The target was a small protein annotated as a hypervirulence associated protein TUDOR domain-containing protein, possibly just one domain of it. Its binding site spanned several strands and their connecting loops, a surface rich in lysine and glutamate with a few hydrophobic side chains among them.

Target sequence: MAYSKGTKVSWNTSQGETHGTVMEKKEKEFSFEGQKFNASKDEPYYIVESEKSGKQAAHKESALERQ

Starting binder, an antibody Fv: VH: QVQLVQSGAEVKKPGASVKVSCKASGYDFTSYYIHWVRQAPGQGLEWMGTIDAFEGKANYAQKFQGRVSMTRDTSTSTVYMELSSLRYEDTAVYYCARNDVLEPDPDGMYSPHDLGYWGQGTLVTVSS VL: QSVLTQPASVSGSPGQSITISCTGTSSDVRYFGLVSWYQQHPGKAPKLMIYEDSKRPSGVSSRFSGSKSGNTASLTISGLQAEDEADYYCFSRLDFYIYVFGGGTKLTVL

Folding the sequences together gives this model.
């Protein structure tokens, strides 16, 4: 399921379930904070921002759940 | 060690364009964003925009939309900022800066906007 | 666009503590993201002093501390020294990939 910019989502971390907002969708290879990610149209990634900490991460679509 | 070395000072007339370069070394150029920040004499810092060196995609402050273009050349590890239709108020020192990648927290998350590395600045003077 | 508001100037005597505020718009608190603070001496590029609201980079004196509550971030400098006399700027993200500096605060050490 595609997520638009601003969609509320959740994902799991080592510290538990985290809630946040989709910042951007990535459908081709990209770099984020010193790491390379192999995104594609079939396996898109999303830049997400935690509502609690304000920090960001890159996650596959399958790692996210809509709120 | 990370270094950002900028091109030399420029003197331009109103209505002209200026292109400032920022050559990066000491790190994987395509893995980080480069921001452009200017400072008019006696004034504060003003964020102009950012460019993703990998994709070449830029985001600009609304004030500069339509007048600024940020590009990069991966073969020379250089970012460029071009400002067109120059006015007297564009007289400023222009800085490039790289976000600092600090170790991620235990959750693997990052702070996206700490500017840990700065170029030396480029003075652009707009004068008749 | 939202503006980060800082006092234009603050002053203190050597050995005292001072605090510089940085206030985002209350209507966009969600967009007042993680704050970093920069020190700038005349003629020099800014230097990162605080990131992620309250963390210090390696090599920055523990006399500098940061905090954030609601839509106001604060930089506190304890044990003021003459070398602390500089301009100080807050910096944050206020929209998707749109950043802003505060107006800056001139610190004078008397």
């Amino acid at each position: 399921m595609a997520y638009s910019k601003g969609t509320k989502v959740s994902w799991n971390t080592s510290q538990g379930e985290t809630h946040g907002t989709v910042m951007e969708k990535k459908e081709k290879e990209f770099s984020f904070e010193g790491q390379k990610f192999n995104a594609s149209k079939d396996e898109p990634y999303y830049i997400v921002e935690s509502e609690k900490s304000g920090k960001q991460a890159a996650h596959k679509e399958s790692a996210l759940e809509r709120q | 060690q990370v270094q950002l070395v900028q091109s030399g000072a420029e003197v331009k007339k109103p209505g002209a364009s200026v292109k400032v370069s920022c050559k990066a070394s000491g790190y994987d150029f395509t893995s980080y964003y480069i921001h452009w920040v200017r400072q008019a004499p006696g004034q504060g810092l003003e964020w102009m925009g950012t460019i993703d060196a990998f994709e070449g995609k830029a985001n600009y402050a609304q004030k500069f939309q339509g007048r600024v273009s940020m590009t990069r050349d991966t073969s020379t590890s250089t970012v460029y900022m071009e400002l067109s239709s120059l006015r007297y108020e564009d007289t400023a020192v222009y800085y490039c800066a790289r976000n600092d990648v600090l170790e991620p927290d235990p959750d693997g998350m990052y702070s996206p906007h700490d500017l840990g590395y700065w170029g030396q600045g480029t003075l652009v003077t707009v004068s008749s | 666009q939202s503006v980060l508001t800082q006092p234009a100037s603050v002053s203190g005597s050597p050995g005292q503590s001072i605090t510089i505020s940085c206030t985002g718009t209350s209507s966009d608190v969600r967009y007042f993201g993680l704050v970093s603070w920069y020190q700038q001496h005349p003629g020099k590029a800014p230097k990162l002093m605080i990131y992620e609201d309250s963390k210090r980079p390696s090599g920055v004196s523990s006399r500098f501390s940061g905090s954030k509550s609601g839509n106001t971030a604060s930089l506190t400098i304890s044990g003021l020294q003459a070398e602390d006399e500089a301009d100080y700027y807050c910096f944050s993200r206020l929209d998707f990939y749109i950043y802003v500096f505060g107006g800056g605060t001139k610190l004078t050490v008397l």

Binder residues carry H: or L: for the heavy or light chain, and target residues have no prefix. Numbering is sequential along each chain. All structures and binding outcomes here came from computer prediction, not measurement.

## Trial 1

The predicted verdict on H:Y110E, made in the starting design, was detrimental. In CDR-H3, H:Y110 had packed against F32 and E33, hydrogen-bonded to Q35 and made a backbone-to-backbone hydrogen bond with Q56. With glutamate, no reliable binding arrangement emerged. Losing the ring and placing an acid near E33 were both plausible causes.

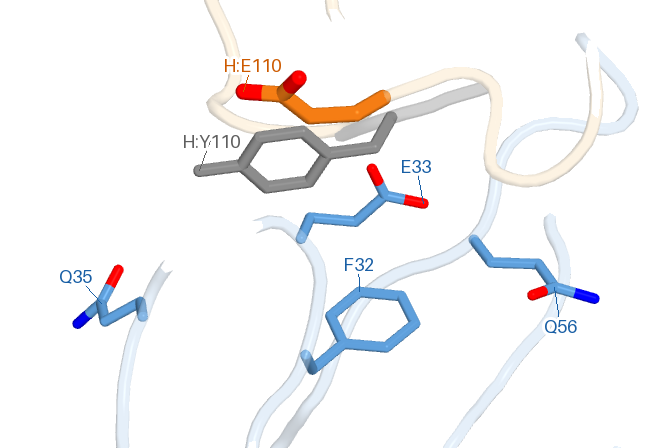
H:Y110E beside F32, E33, Q35 and Q56, with the old side chain gray, the new one orange and target residues blue. The close-ups each come from a single predicted structure, whose polar contacts are dashed; the text follows the consensus of the predictions, so the two can differ.

## Trial 2

H:D107E with L:G33N was expected to improve binding, and the pair became the current lead. In CDR-H3, the longer acid still rested on T13 and Q15 but gave up a hydrogen bond to S14. In CDR-L1, where glycine had made no lasting contact, asparagine hydrogen-bonded to the backbone of S53. Elsewhere, H:P106 gained packing on Q15, and L:F96 on E24 and I47. Neither substitution could be credited separately.

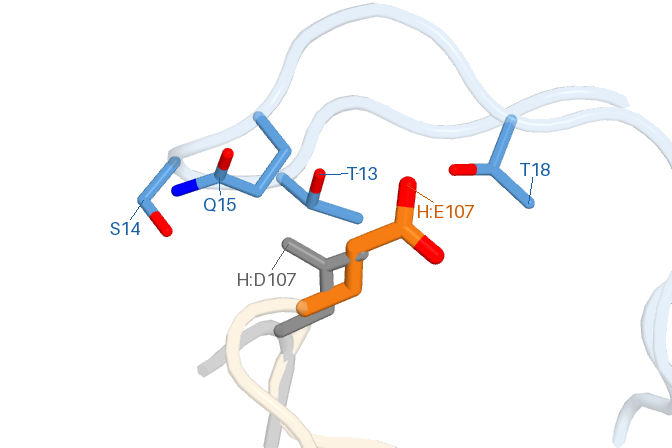
H:D107E with target residues T13, S14, Q15 and T18.

## Trial 3

H:P106S was a predicted step back from the current lead. Serine kept this CDR-H3 position's backbone hydrogen bond to S14 but lost proline's packing against Q15, probably because it was too small to cover that side chain.

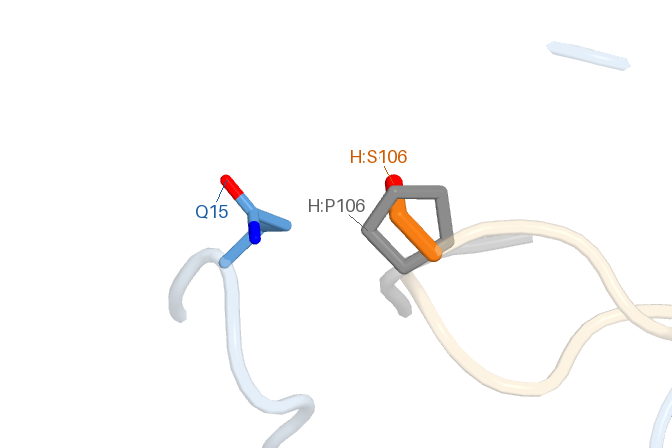
H:P106S next to target residue Q15.

## Trial 4

Built into the current lead, H:P106A and H:Y110N greatly loosened predicted binding. The variant could not be placed with confidence. Both residues were smaller than those they replaced, putting at risk the packing on Q15 and on F32 and E33.

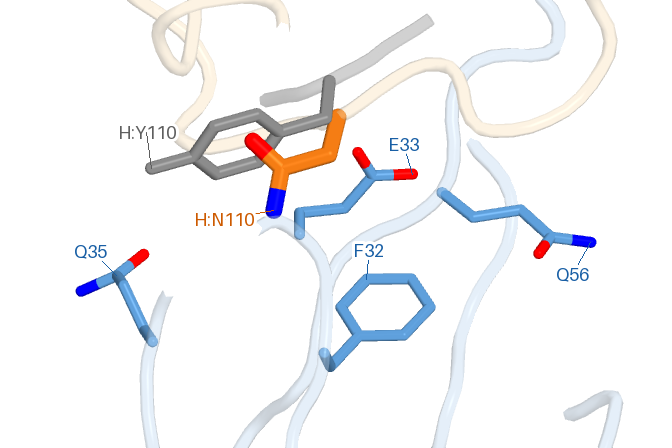
H:Y110N with target residues F32, E33, Q35 and Q56.

## Trial 5

H:V101Y with H:Y110E sharply weakened modelled binding, leaving no dependable pose. Both original CDR-H3 residues had packed against E33. Since H:Y110E had already been harmful alone, this said little about a bulkier residue at H:101.

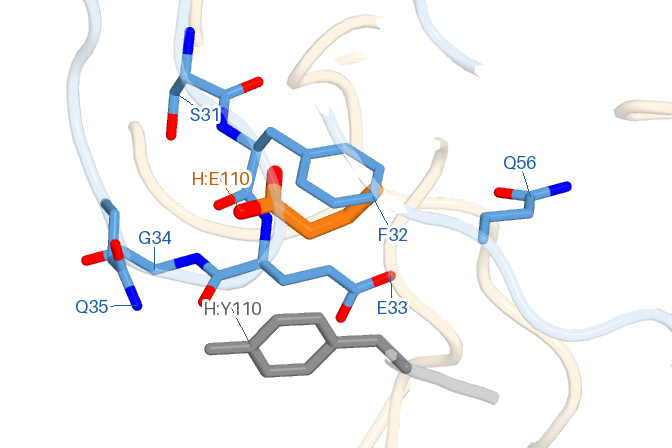
H:Y110E laid onto the earlier design's pose, near S31 through Q35 and Q56.

## Trial 6

Against the current lead, H:D28H with H:N99I was predicted to be far weaker. H:D28 in CDR-H1 had formed a salt bridge with K36, while H:N99 in CDR-H3 only grazed E33. No convincing complex was found. Histidine removed the charge facing K36 and isoleucine put a nonpolar group near an acid, so either could have contributed.

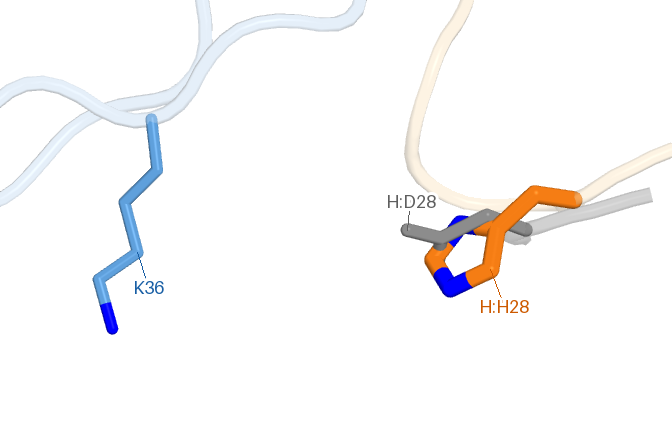
H:D28H next to target residue K36.

## Trial 7

The computed verdict on H:D105T with H:Y110L was strongly detrimental, and the pose became uncertain. Threonine could not reproduce the salt bridge from H:D105, in CDR-H3, to K55. Leucine offered neither tyrosine's flat ring nor its hydroxyl.

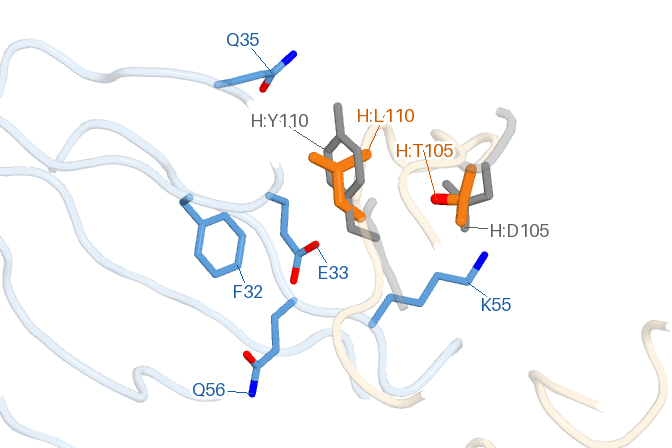
H:Y110L and H:D105T with F32, E33, Q35, K55 and Q56.

## Trial 8

H:T30Q with H:Y110R was expected to weaken binding greatly. H:T30 in CDR-H1 had only brushed S31 and K36, which made the lost tyrosine the likelier cause. Arginine might have paired with E33, but no trustworthy arrangement emerged.

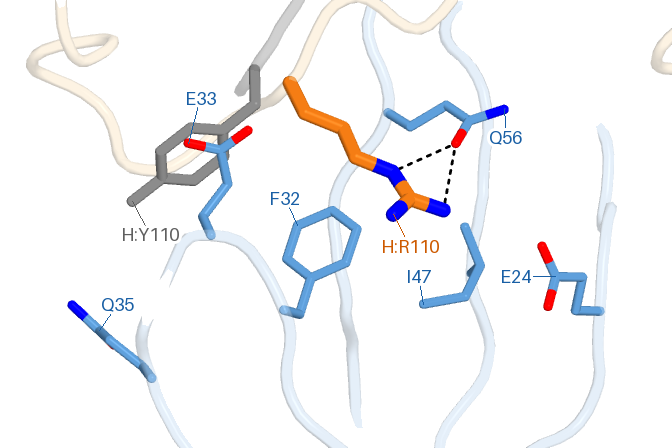
H:Y110R with E24, F32, E33, Q35, I47 and Q56.

## Trial 9

H:T30S with H:Y110D marked a large predicted regression, with no settled pose. Serine was a mild change at a marginal contact. Aspartate, short and negative, seemed a poor replacement for a ring lying against F32 and E33, though its effect was not isolated.

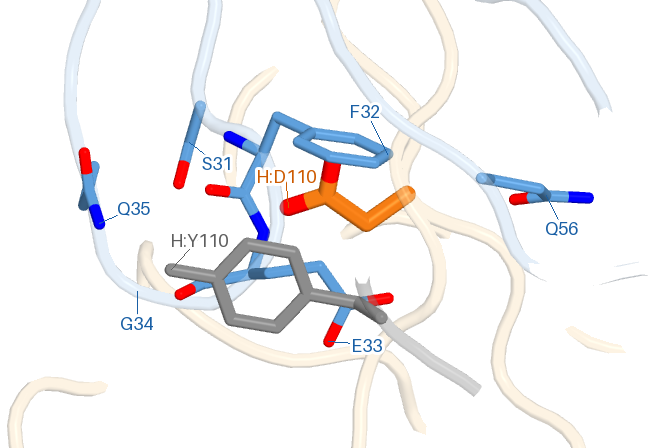
H:Y110D laid onto the earlier design's pose, near S31 through Q35 and Q56.

## Trial 10

Introduced together, H:D28E and H:D105N loosened modelled binding severely, and the binder had no reliable placement. Both aspartates had formed salt bridges, to K36 and K55 respectively. Glutamate kept the charge but changed its reach, while asparagine kept the size but lost the charge. The latter looked more disruptive, but this trial could not separate them.

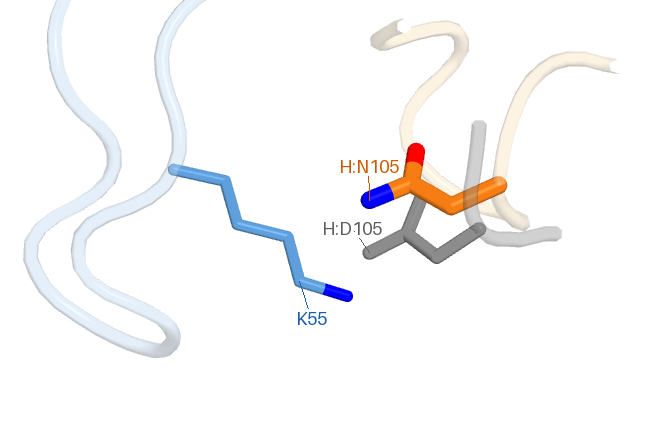
H:D105N next to target residue K55.

## Trial 11

H:Y110F with L:Y31F weakened predicted binding. H:F110 kept the packing on E33 and the backbone bond with Q56, but lost the contacts with F32 and Q35. In CDR-L1, a faint touch on M23 and E49 shrank to E49 alone.

Elsewhere, H:D52 gained a salt bridge to K26, while H:F54 lost K36, L:N33 lost S53 and L:F96 lost E24. The surviving pose suggested that an aromatic ring at H:110 did much of the work. The decline could not be assigned to either missing hydroxyl.

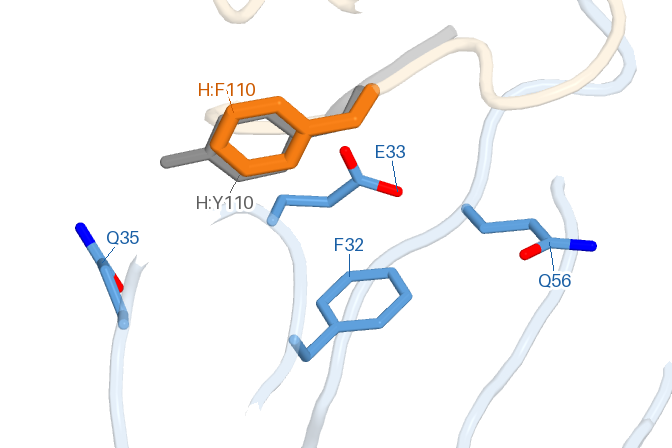
H:Y110F with target residues F32, E33, Q35 and Q56.

## Trial 12

Compared with the current lead, H:Y110K was computed to be far weaker and gave no credible pose. Both charges had now been harmful as single substitutions here, suggesting that the missing tyrosine mattered more than repulsion from E33.

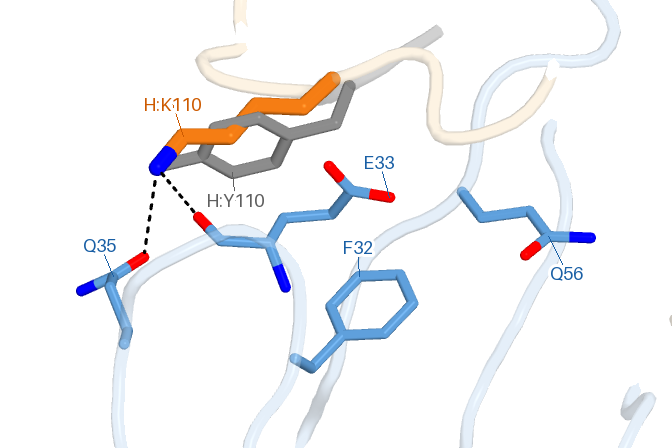
H:Y110K with target residues F32, E33, Q35 and Q56.

## Trial 13

On its own, H:Y110L was judged strongly detrimental in the prediction. The pose was again uncertain, so hydrophobicity alone apparently could not replace the ring against F32 and E33. This substitution could have accounted for trial 7 without any contribution from H:D105T.

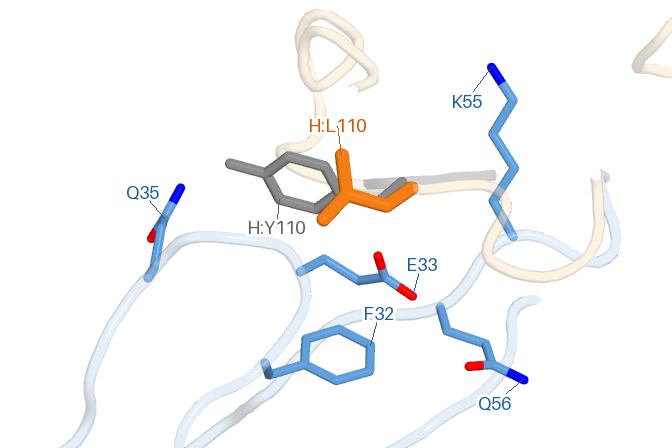
H:Y110L with F32, E33, Q35, K55 and Q56.

## Trial 14

H:G108L was expected to weaken binding drastically, and no clear pose remained. This CDR-H3 glycine had scarcely reached A57, so lost contacts did not explain the result. The loop may have needed glycine's backbone freedom or lacked room for leucine.

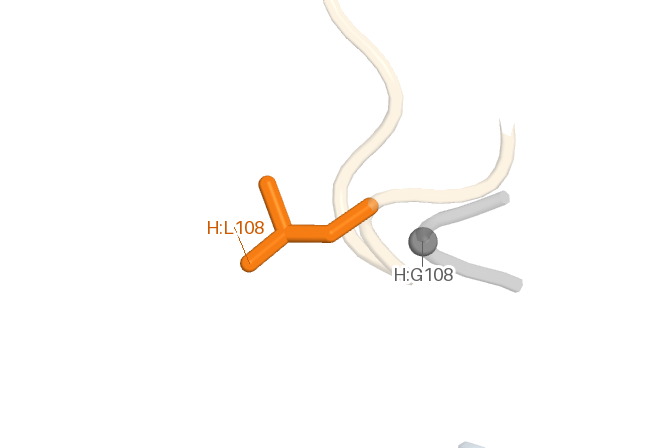
H:G108L, with no target residue close enough to be drawn.

## Trial 15

H:N99K with L:N33W was a predicted improvement and became the current lead. Lysine turned a glancing contact with E33 into a salt bridge. Tryptophan traded the hydrogen bond to S53 for broad packing across E51, S53 and G54, a loop whose glycine plausibly left room for a large ring.

H:Y32 also gained packing on E33, and L:Y97 on M23 and E24. The H:D28 salt bridge to K36 disappeared, as did the packing of H:V101 on E33 and L:F96 on E24. The benefit belonged to the pair, since neither substitution was tried alone.

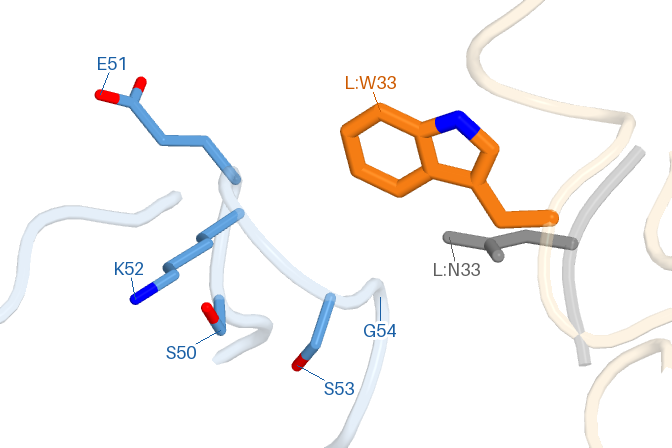
L:N33W with target residues S50, E51, K52, S53 and G54.

## Trial 16

Placed in the current lead, H:P106E left predicted binding about the same and was not carried forward. Glutamate retained both the backbone bond to S14 and the packing on Q15. Alongside the serine result, this suggested that reaching Q15 mattered more than proline's rigidity.

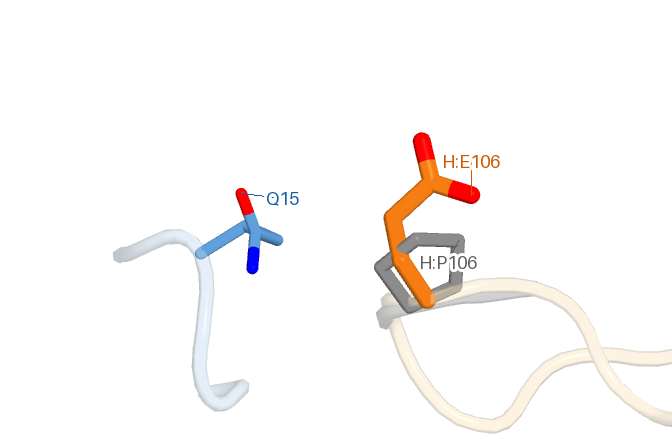
H:P106E next to target residue Q15.

## Trial 17

H:D100L improved modelled binding and became the current lead. Neither residue at this CDR-H3 position touched the target consistently, so direct contacts offered no explanation. Elsewhere, L:L34 gained packing on S53, L:E52 on K55 and L:F96 on E49, and H:E55 no longer sat close to the like-charged E24. Leucine may have acted indirectly, by adjusting the loop or reducing the binder's negative charge.

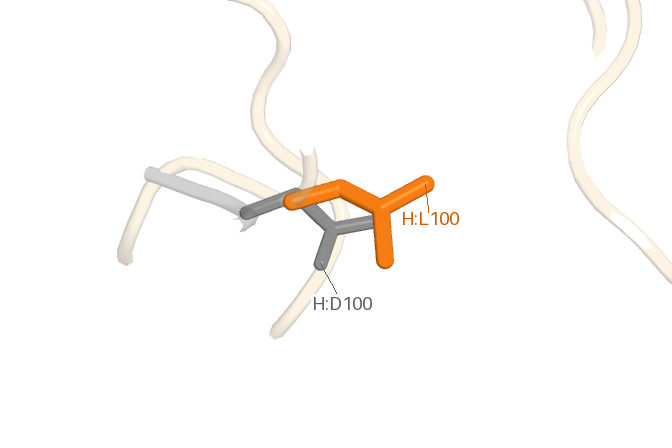
H:D100L, with no target residue close enough to be drawn.

## Trial 18

Relative to the current lead, H:D105M with L:L34K was predicted to be far weaker, with no secure pose. H:D105 had paired with K55, and L:L34 in CDR-L1 had packed on S53, G54 and K55. Removing the acid and adding a positive charge plausibly made the surroundings of K55 unfavorable in two ways.

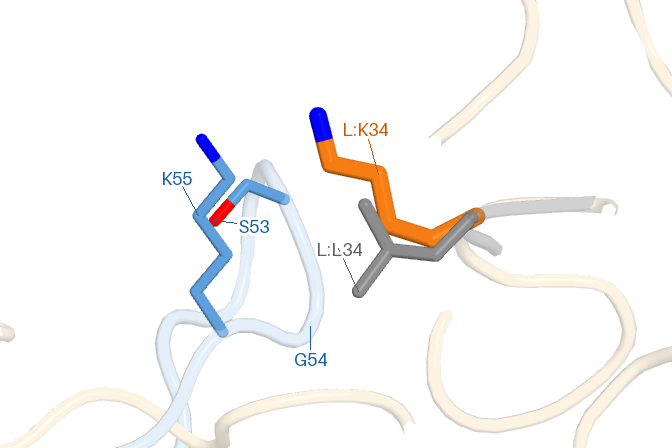
L:L34K laid onto the earlier design's pose, beside S53, G54 and K55.

## The final design

The best design came from trial 17. It carried H:N99K, H:D100L, H:D107E and L:G33W, the last by way of asparagine. It had a confidently modelled interface and far better predicted binding than the start.

Final sequence: VH: QVQLVQSGAEVKKPGASVKVSCKASGYDFTSYYIHWVRQAPGQGLEWMGTIDAFEGKANYAQKFQGRVSMTRDTSTSTVYMELSSLRYEDTAVYYCARKLVLEPDPEGMYSPHDLGYWGQGTLVTVSS VL: QSVLTQPASVSGSPGQSITISCTGTSSDVRYFWLVSWYQQHPGKAPKLMIYEDSKRPSGVSSRFSGSKSGNTASLTISGLQAEDEADYYCFSRLDFYIYVFGGGTKLTVL

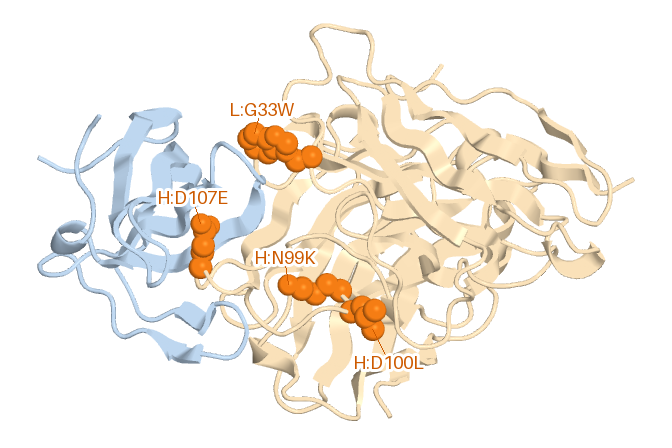
The final complex, with the target pale blue, the binder pale orange and side chains that differ from the start as orange spheres.

## What the predictions favored

The clearest preference was for tyrosine at H:110, against F32 and E33 and with its backbone bonded to Q56. In the same loop, the predictions favored glycine at H:108, enough side chain at H:106 to reach Q15, and leucine over aspartate at H:100. Lysine at H:99 facing E33 and tryptophan at L:33 covering the loop around S53 were favored together. Glutamate at H:107, on T13 and Q15, likewise arrived as half of a pair.

Complementary charges ran across the final interface: H:D105 and L:E52 met K55, H:E55 met K26, H:K57 met E24 and L:R93 met E49. Packing came from H:F54 on E29 through S31 and K36, H:M109 on W11 and K55 through A57, L:L34 on S53 through K55, and L:F96 and L:Y97 around M23. Most of these positions were never varied.

The predictions argued against a non-aromatic residue at H:110, bulk at H:108 and serine at H:106. Removing the acid at H:105 or placing lysine at L:34 also looked risky, although both were tried only alongside other substitutions.